Mutating a minibinder against an enoyl reductase

The surface this binder covers is a largely hydrophobic patch of helices and loops around an exposed strand edge, on the enoyl-(acyl carrier protein) reductase of Pedobacter nyackensis. The binder has 93 residues, and its third strand pairs with that edge. Every structure and outcome here is computed, and none is measured.

Target sequence: MGLTKTLARTGAPFGIRVNCIAPGIIETDLLNKTHGIDGVAKIAEGVPLGIGQPRDIGLAVAFLAGEGGNYITGATIDINGGLYFR

Starting binder: MTIRELIRLLAREYARHDSRSPRARELLRAIRRELRRLFGSERARRAAGPPVFRARRRRDGRSVDFSLVFPAREGGRLKWVVITFREPAARLR

The two are predicted to dock like this:
Amino acid sequence: MGLTKTLARTGAPFGIRVNCIAPGIIETDLLNKTHGIDGVAKIAEGVPLGIGQPRDIGLAVAFLAGEGGNYITGATIDINGGLYFR
Amino acid sequence: MTIRELIRLLAREYARHDSRSPRARELLRAIRRELRRLFGSERARRAAGPPVFRARRRRDGRSVDFSLVFPAREGGRLKWVVITFREPAARLR
């Protein structure tokens, strides 16, 4: 049983919702240092929406915490710019 | 002390001080311990960096949305576990 689903089940009676974000490739200082400008551009070519930003993840968290997430628990949300599809 | 009481204390601390205050950090640690007790799984806490806690008052002023985000490894991959709850604003005074 997945970690997120187990926690969601346990938390629900207490009004606690639990979800998981599975990020794709996110532009961070580490990514830029590891690959440089040209390397990051090459990586971005493989991602339909390009390299993600930390803000993209932050907005998803805000959505889950707010009204839009009221009935969402136990979900894993892929935030990956089309890097892969389930 | 229940997880809801700890959250109310943390929300009060945010309202008066920086979320990085020593008291806020102590409350976050207590919340982590209570979550571990309630959920019974150390895997939820395995690759835990510092938890990120956010509180956002709704525009209508009636409730506050909370999020607590933990990094966790599952199947060798780093994922972000997002724990969310809402409290009526009246209970935070």

Each mutant is compared with the baseline, the best design so far. Mutated positions belong to the binder, and the residues they contact belong to the target.

1. Would changing aspartate 65 to tyrosine and isoleucine 83 to lysine give a better binder? Prediction: No, a far worse one. Asp65, in the second strand, lies against the target's Ala65, and Ile83, in the third, against Val18. The mutant cannot be placed reliably on the target. Burying a charge beside Val18 may be costly, but the tyrosine could also be responsible.

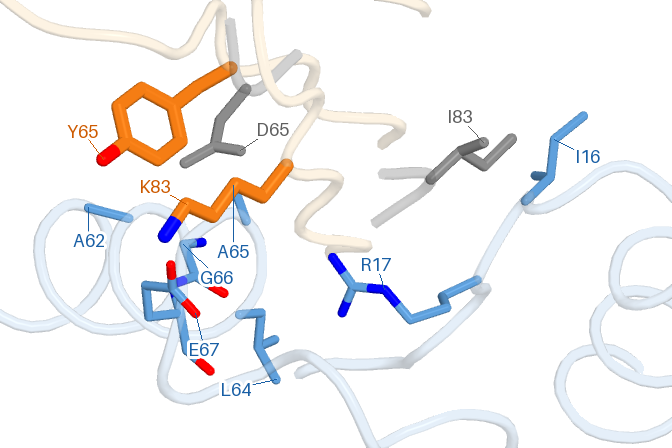
Tyrosine 65 and lysine 83 overlaid on the earlier pose near target Ala65, Ile16 and Arg17, with old side chains gray, new ones orange and target residues blue. Here and below, any dashes link polar atoms that lie close in one sampled model; the description keeps to bonds found in a majority of the models.

2. Does the lysine 79 to glutamate mutant gain or lose predicted affinity? Prediction: Neither; it is about unchanged. In the third strand, Lys79 touches Cys20 and sits near the target's likewise positive Arg86. Glutamate removes that pairing and touches Ala22 too, while binder Arg77 gains a hydrogen bond to Tyr84. Charge seems to matter little here, and lysine stays.

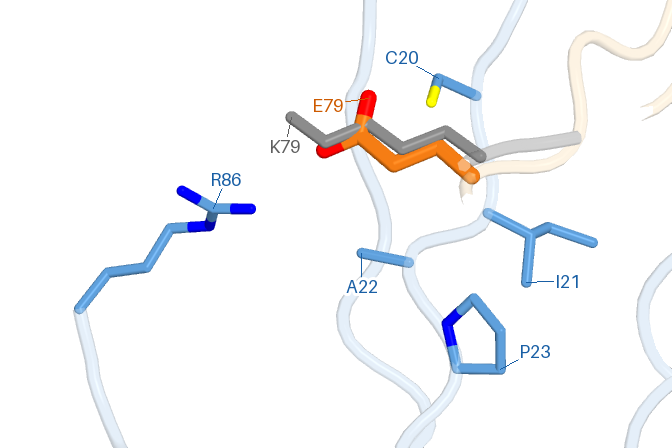
Lysine 79 to glutamate, with target Cys20, Ala22 and Arg86.

3. Does tryptophan 80 to phenylalanine make the modelled association less stable? Prediction: No, it becomes more stable. Both residues make a backbone hydrogen bond to Ile21, but phenylalanine also nestles against Ile21, Pro23 and Ile57. The smaller ring probably fits this nonpolar cluster better. Phe80 joins the baseline.

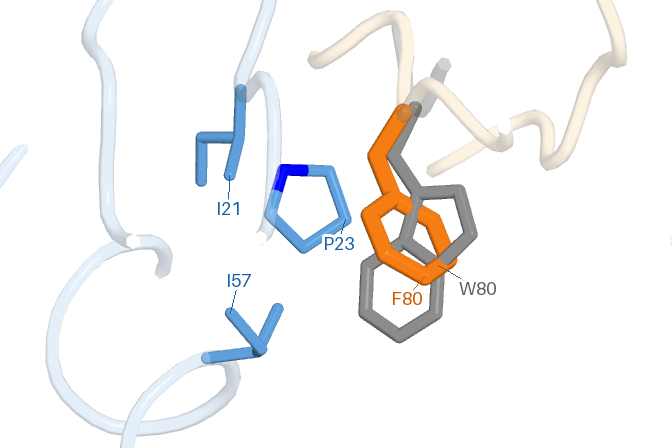
Tryptophan 80 to phenylalanine, with target Ile21, Pro23 and Ile57.

4. Where does a mutant with lysine 79 to isoleucine and threonine 84 to phenylalanine land relative to the baseline? Prediction: Below it. Isoleucine touches Cys20 and Ala22, as lysine now does. Further along the strand, phenylalanine keeps the backbone bond to Arg17 but lacks threonine's additional hydrogen bond. Binder contacts with Val61, Ala65 and Glu67 disappear elsewhere, suggesting crowding by the ring, although neither mutation is tested alone.

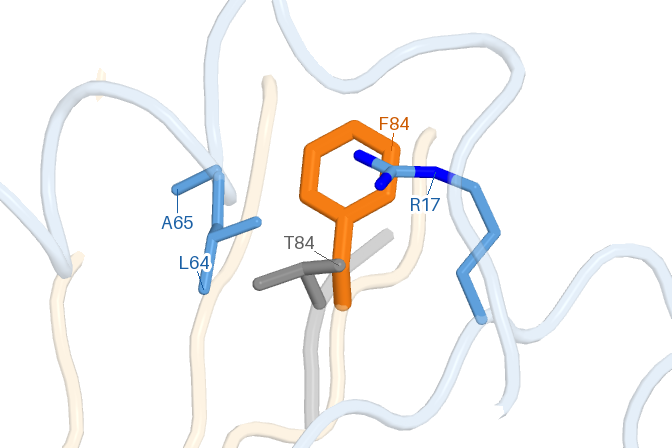
Threonine 84 to phenylalanine, with target Arg17, Leu64 and Ala65.

5. How do arginine 77 to glutamine and isoleucine 83 to leucine affect the modelled bound state? Prediction: It is essentially unaltered. Third-strand position 77 only grazes the target with either residue. Leu83 retains Val18 and reaches Ile16, and binder Arg46 meets Leu3, without overall benefit. Neither mutation is kept.

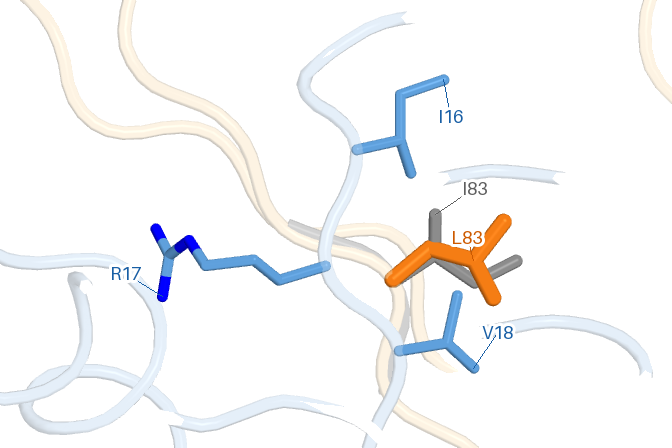
Isoleucine 83 to leucine, with target Ile16, Arg17 and Val18.

6. Does arginine 86 to glutamate make this a better or a worse binder? Prediction: Neither; it stays comparable. The binder's Arg86, in the third strand, hydrogen-bonds to Asn70 but lies near positive Arg17. Glutamate makes no lasting contact, so losing the bond and relieving the repulsion may cancel. Arginine stays.

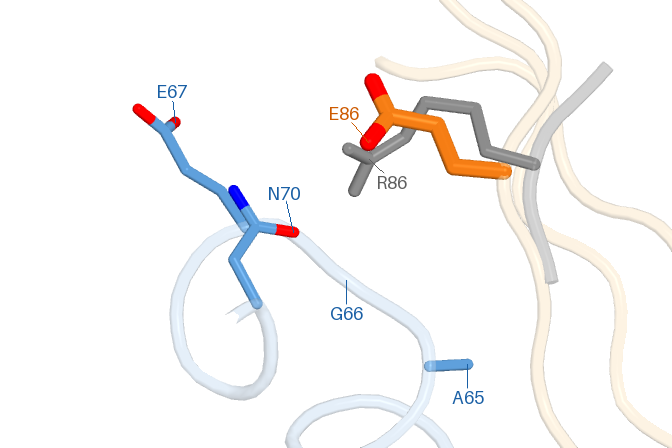
Arginine 86 to glutamate, with target Glu67 and Asn70.

7. Would ordering phenylalanine 39 to alanine with valine 81 to leucine give a better binder? Prediction: Yes, a better binder. In the second helix, Phe39 covers Leu3, Thr6 and Leu7, whereas alanine touches only Leu3. On the third strand, Val81 scarcely reaches the target, but leucine settles against Thr4, Leu7 and Val18. Binder Leu78 also meets Pro23. The longer side chain may fill space that the ring vacates, though credit cannot be divided. Both mutations are kept.

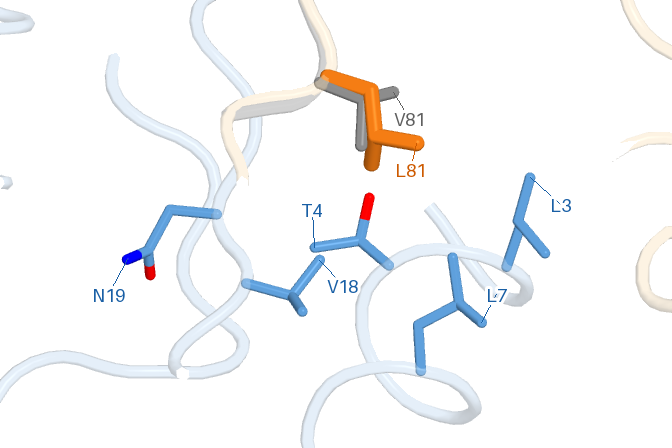
Valine 81 to leucine, with target Thr4, Leu7 and Val18.

8. Is affinity expected to rise or fall with arginine 58 to histidine and threonine 84 to tyrosine? Prediction: It falls. Loop residue 58 loses its salt bridge to Glu67, though binder Arg59 forms one instead. Tyr84 keeps the backbone bond but trades contact with Leu64 for Arg17. Contacts with Val61, Ala65 and Pro23 vanish elsewhere, again hinting that a ring at 84 is too bulky.

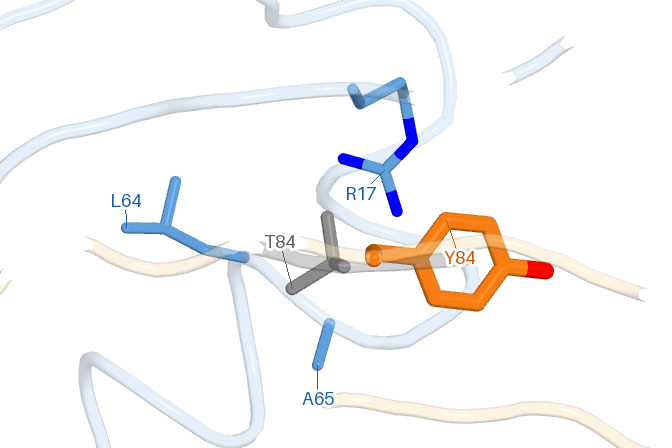
Threonine 84 to tyrosine, with target Arg17, Leu64 and Ala65.

9. Does glutamate 42 to histidine destabilise the computed association? Prediction: No, stability is about the same. Neither residue at this loop position touches the target consistently, which probably explains the indifference. Glutamate stays.

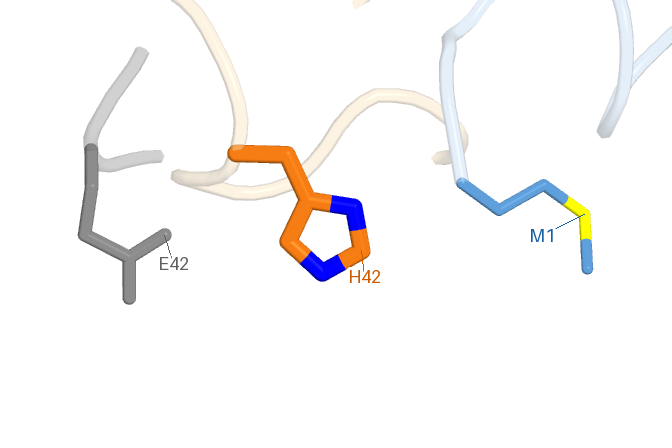
Glutamate 42 to histidine near target Met1, with the old binder overlaid on the new pose.

10. Where does the leucine 81 to methionine mutant stand against the baseline? Prediction: On par. Methionine keeps Leu7 and Val18 and exchanges Thr4 for Leu3. Either long nonpolar side chain apparently serves, and leucine remains.

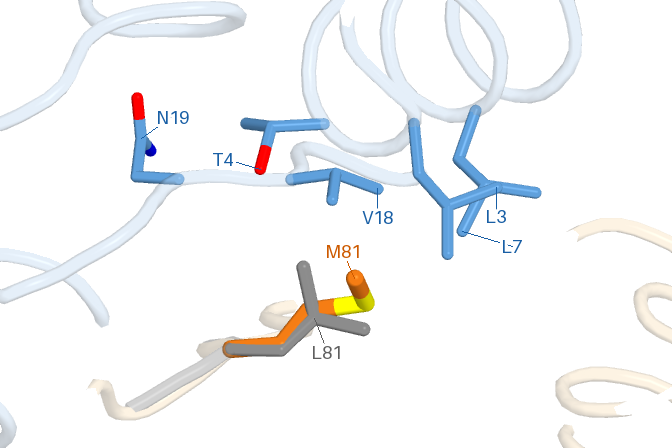
Leucine 81 to methionine, with target Leu3, Thr4, Leu7 and Val18.

11. What does isoleucine 83 to leucine, on its own, do to the modelled bound state? Prediction: It stabilises it. Leucine again adds Ile16 to Val18, and this time binder Thr2 and Ile3 meet Phe14, with Ile3 also reaching Ile16. Moving the side chain's branch outward may help the first helix settle. Mutant 5 had a different baseline and a second mutation, either of which could have masked the benefit. Leu83 is kept.

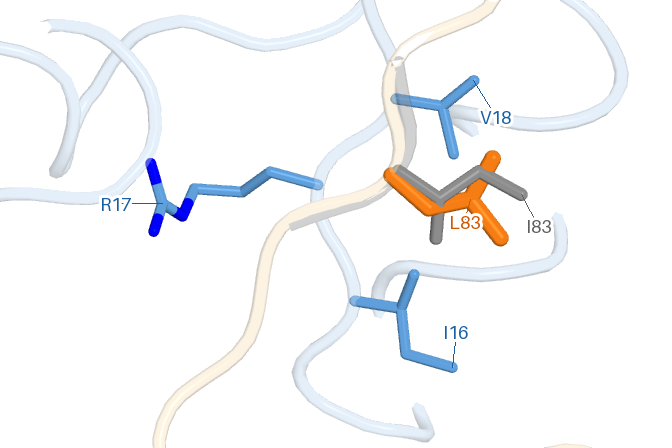
Isoleucine 83 to leucine, with target Ile16 and Val18.

12. On this baseline, does glutamate 42 to histidine improve or worsen the binder? Prediction: Neither; it remains comparable. Glu42 now rests against Gly2, Leu3 and Thr6, hydrogen-bonding to Thr6, and histidine reproduces all of this. Binder Thr2 loses Phe14 and Arg45 loses its hydrogen bond to Thr4, at no evident cost. Glutamate stays.

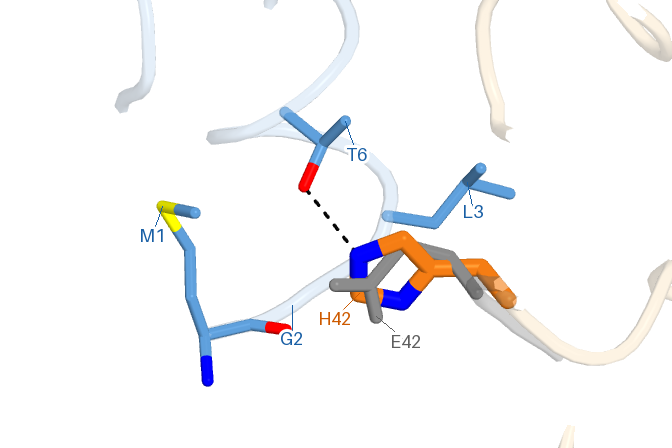
Glutamate 42 to histidine, with target Gly2, Leu3 and Thr6.

13. Would ordering alanine 44 to valine yield a better binder? Prediction: No, a worse binder. Neither loop residue holds a target contact. Valine might strain the loop, but the contacts lost, from binder Thr2 and Arg45, are those lost harmlessly in mutant 12, so they do not explain the result.

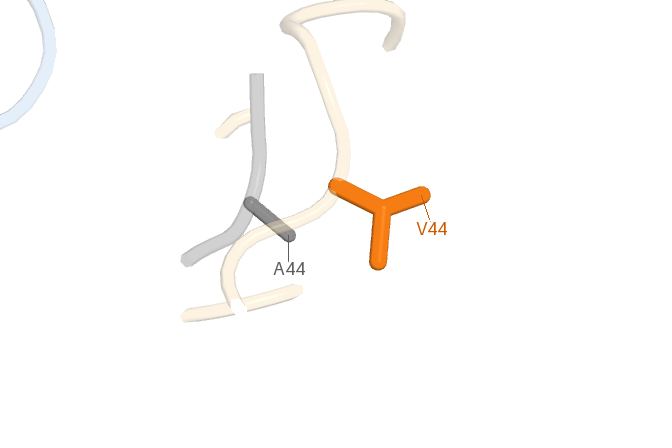
Alanine 44 to valine, with no target residue near enough to draw.

14. Does the isoleucine 7 to leucine mutant gain or lose predicted affinity? Prediction: It gains affinity. Both residues touch Ile16 from the first helix. Elsewhere, binder Arg4 adds a hydrogen bond to the Gly15 backbone, and Leu38 contacts Thr10 and bonds to it through its backbone, while Phe85 leaves Ile16. Leucine generally suits helices better and may seat these more snugly. It joins the baseline.

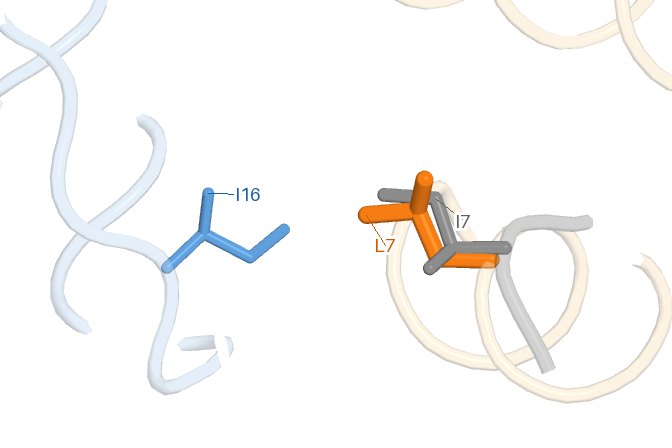
Isoleucine 7 to leucine, with target Ile16.

15. Do arginine 4 to methionine and threonine 84 to isoleucine make the modelled association less stable? Prediction: Yes, it becomes less stable. Methionine touches Phe14 and Ile16 from the first helix but cannot replace arginine's hydrogen bonds to the Phe14 and Gly15 backbone. Ile84 keeps only the backbone bond to Arg17. Binder Thr2 and Ile3 lose their contacts, while Leu35, Ala39 and Phe85 gain some. Added nonpolar contact seemingly fails to repay these losses, and either mutation may be responsible.

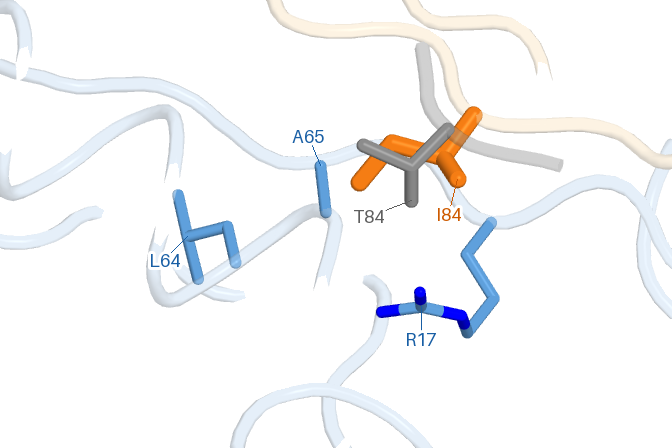
Threonine 84 to isoleucine, with target Arg17, Leu64 and Ala65.

16. Where do isoleucine 3 to valine and phenylalanine 66 to tyrosine leave the mutant relative to the baseline? Prediction: On par. The shorter valine keeps Phe14 but loses Ile16, which binder Arg4 picks up, perhaps in compensation. Either ring at second-strand position 66 only brushes Ala65. Neither mutation is kept.

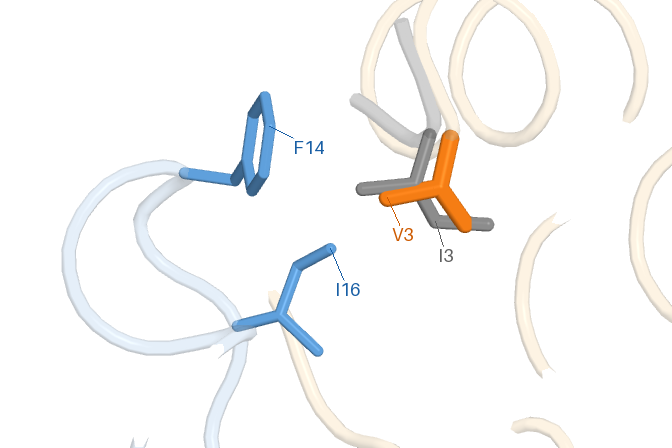
Isoleucine 3 to valine, with target Phe14 and Ile16.

17. How does arginine 58 to tryptophan affect the computed bound state? Prediction: It is about unaltered. Tryptophan gives up the Glu67 salt bridge and finds no stable contact. Binder Arg56 meets Ala62, Arg4 loses its bond to Gly15, and Arg86 moves away from Arg17. The bridge appears dispensable, which points towards Tyr84 as the problem in mutant 8. Arginine stays.

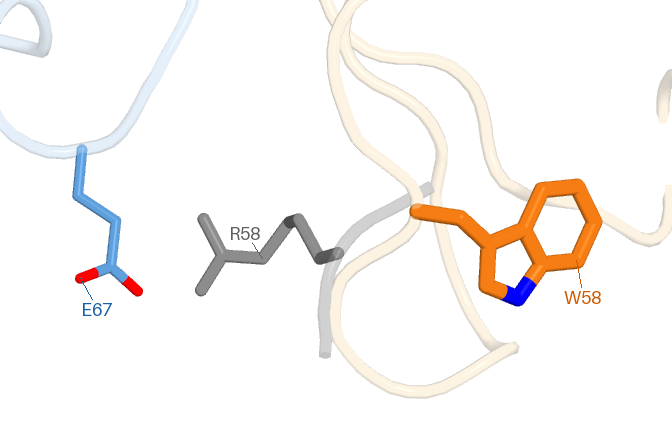
Arginine 58 to tryptophan, with target Glu67.

The best design is mutant 14, which carries Leu7, Ala39, Phe80, Leu81 and Leu83. It is predicted to bind far better than the starting binder, with a confidently modelled interface.

Final binder: MTIRELLRLLAREYARHDSRSPRARELLRAIRRELRRLAGSERARRAAGPPVFRARRRRDGRSVDFSLVFPAREGGRLKFLVLTFREPAARLR

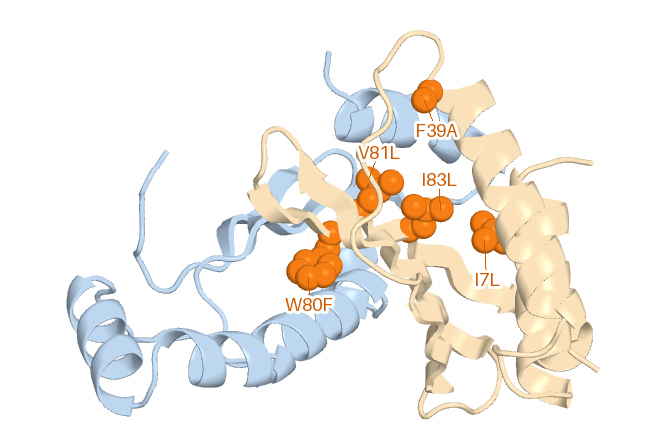
The final complex, with the target pale blue, the binder pale orange and side chains that differ from the start as orange spheres.

The predictions favor an interface built on the third strand, with backbone bonds from binder positions 80, 82 and 84 to target Ile21, Asn19 and Arg17. They favor phenylalanine at 80 against Pro23 and Ile57, leucine or methionine at 81 (with alanine at 39) against Leu7 and Val18, and leucine at both 83 and 7 against Ile16. Arginine at 4 suits the backbone of Phe14 and Gly15, while the charges at 58, 79 and 86 appear replaceable. Small, polar threonine looks safest at 84, where all three larger replacements fare worse, though always alongside another mutation. The predictions also argue against valine at 44 and against combining lysine at 83 with tyrosine at 65.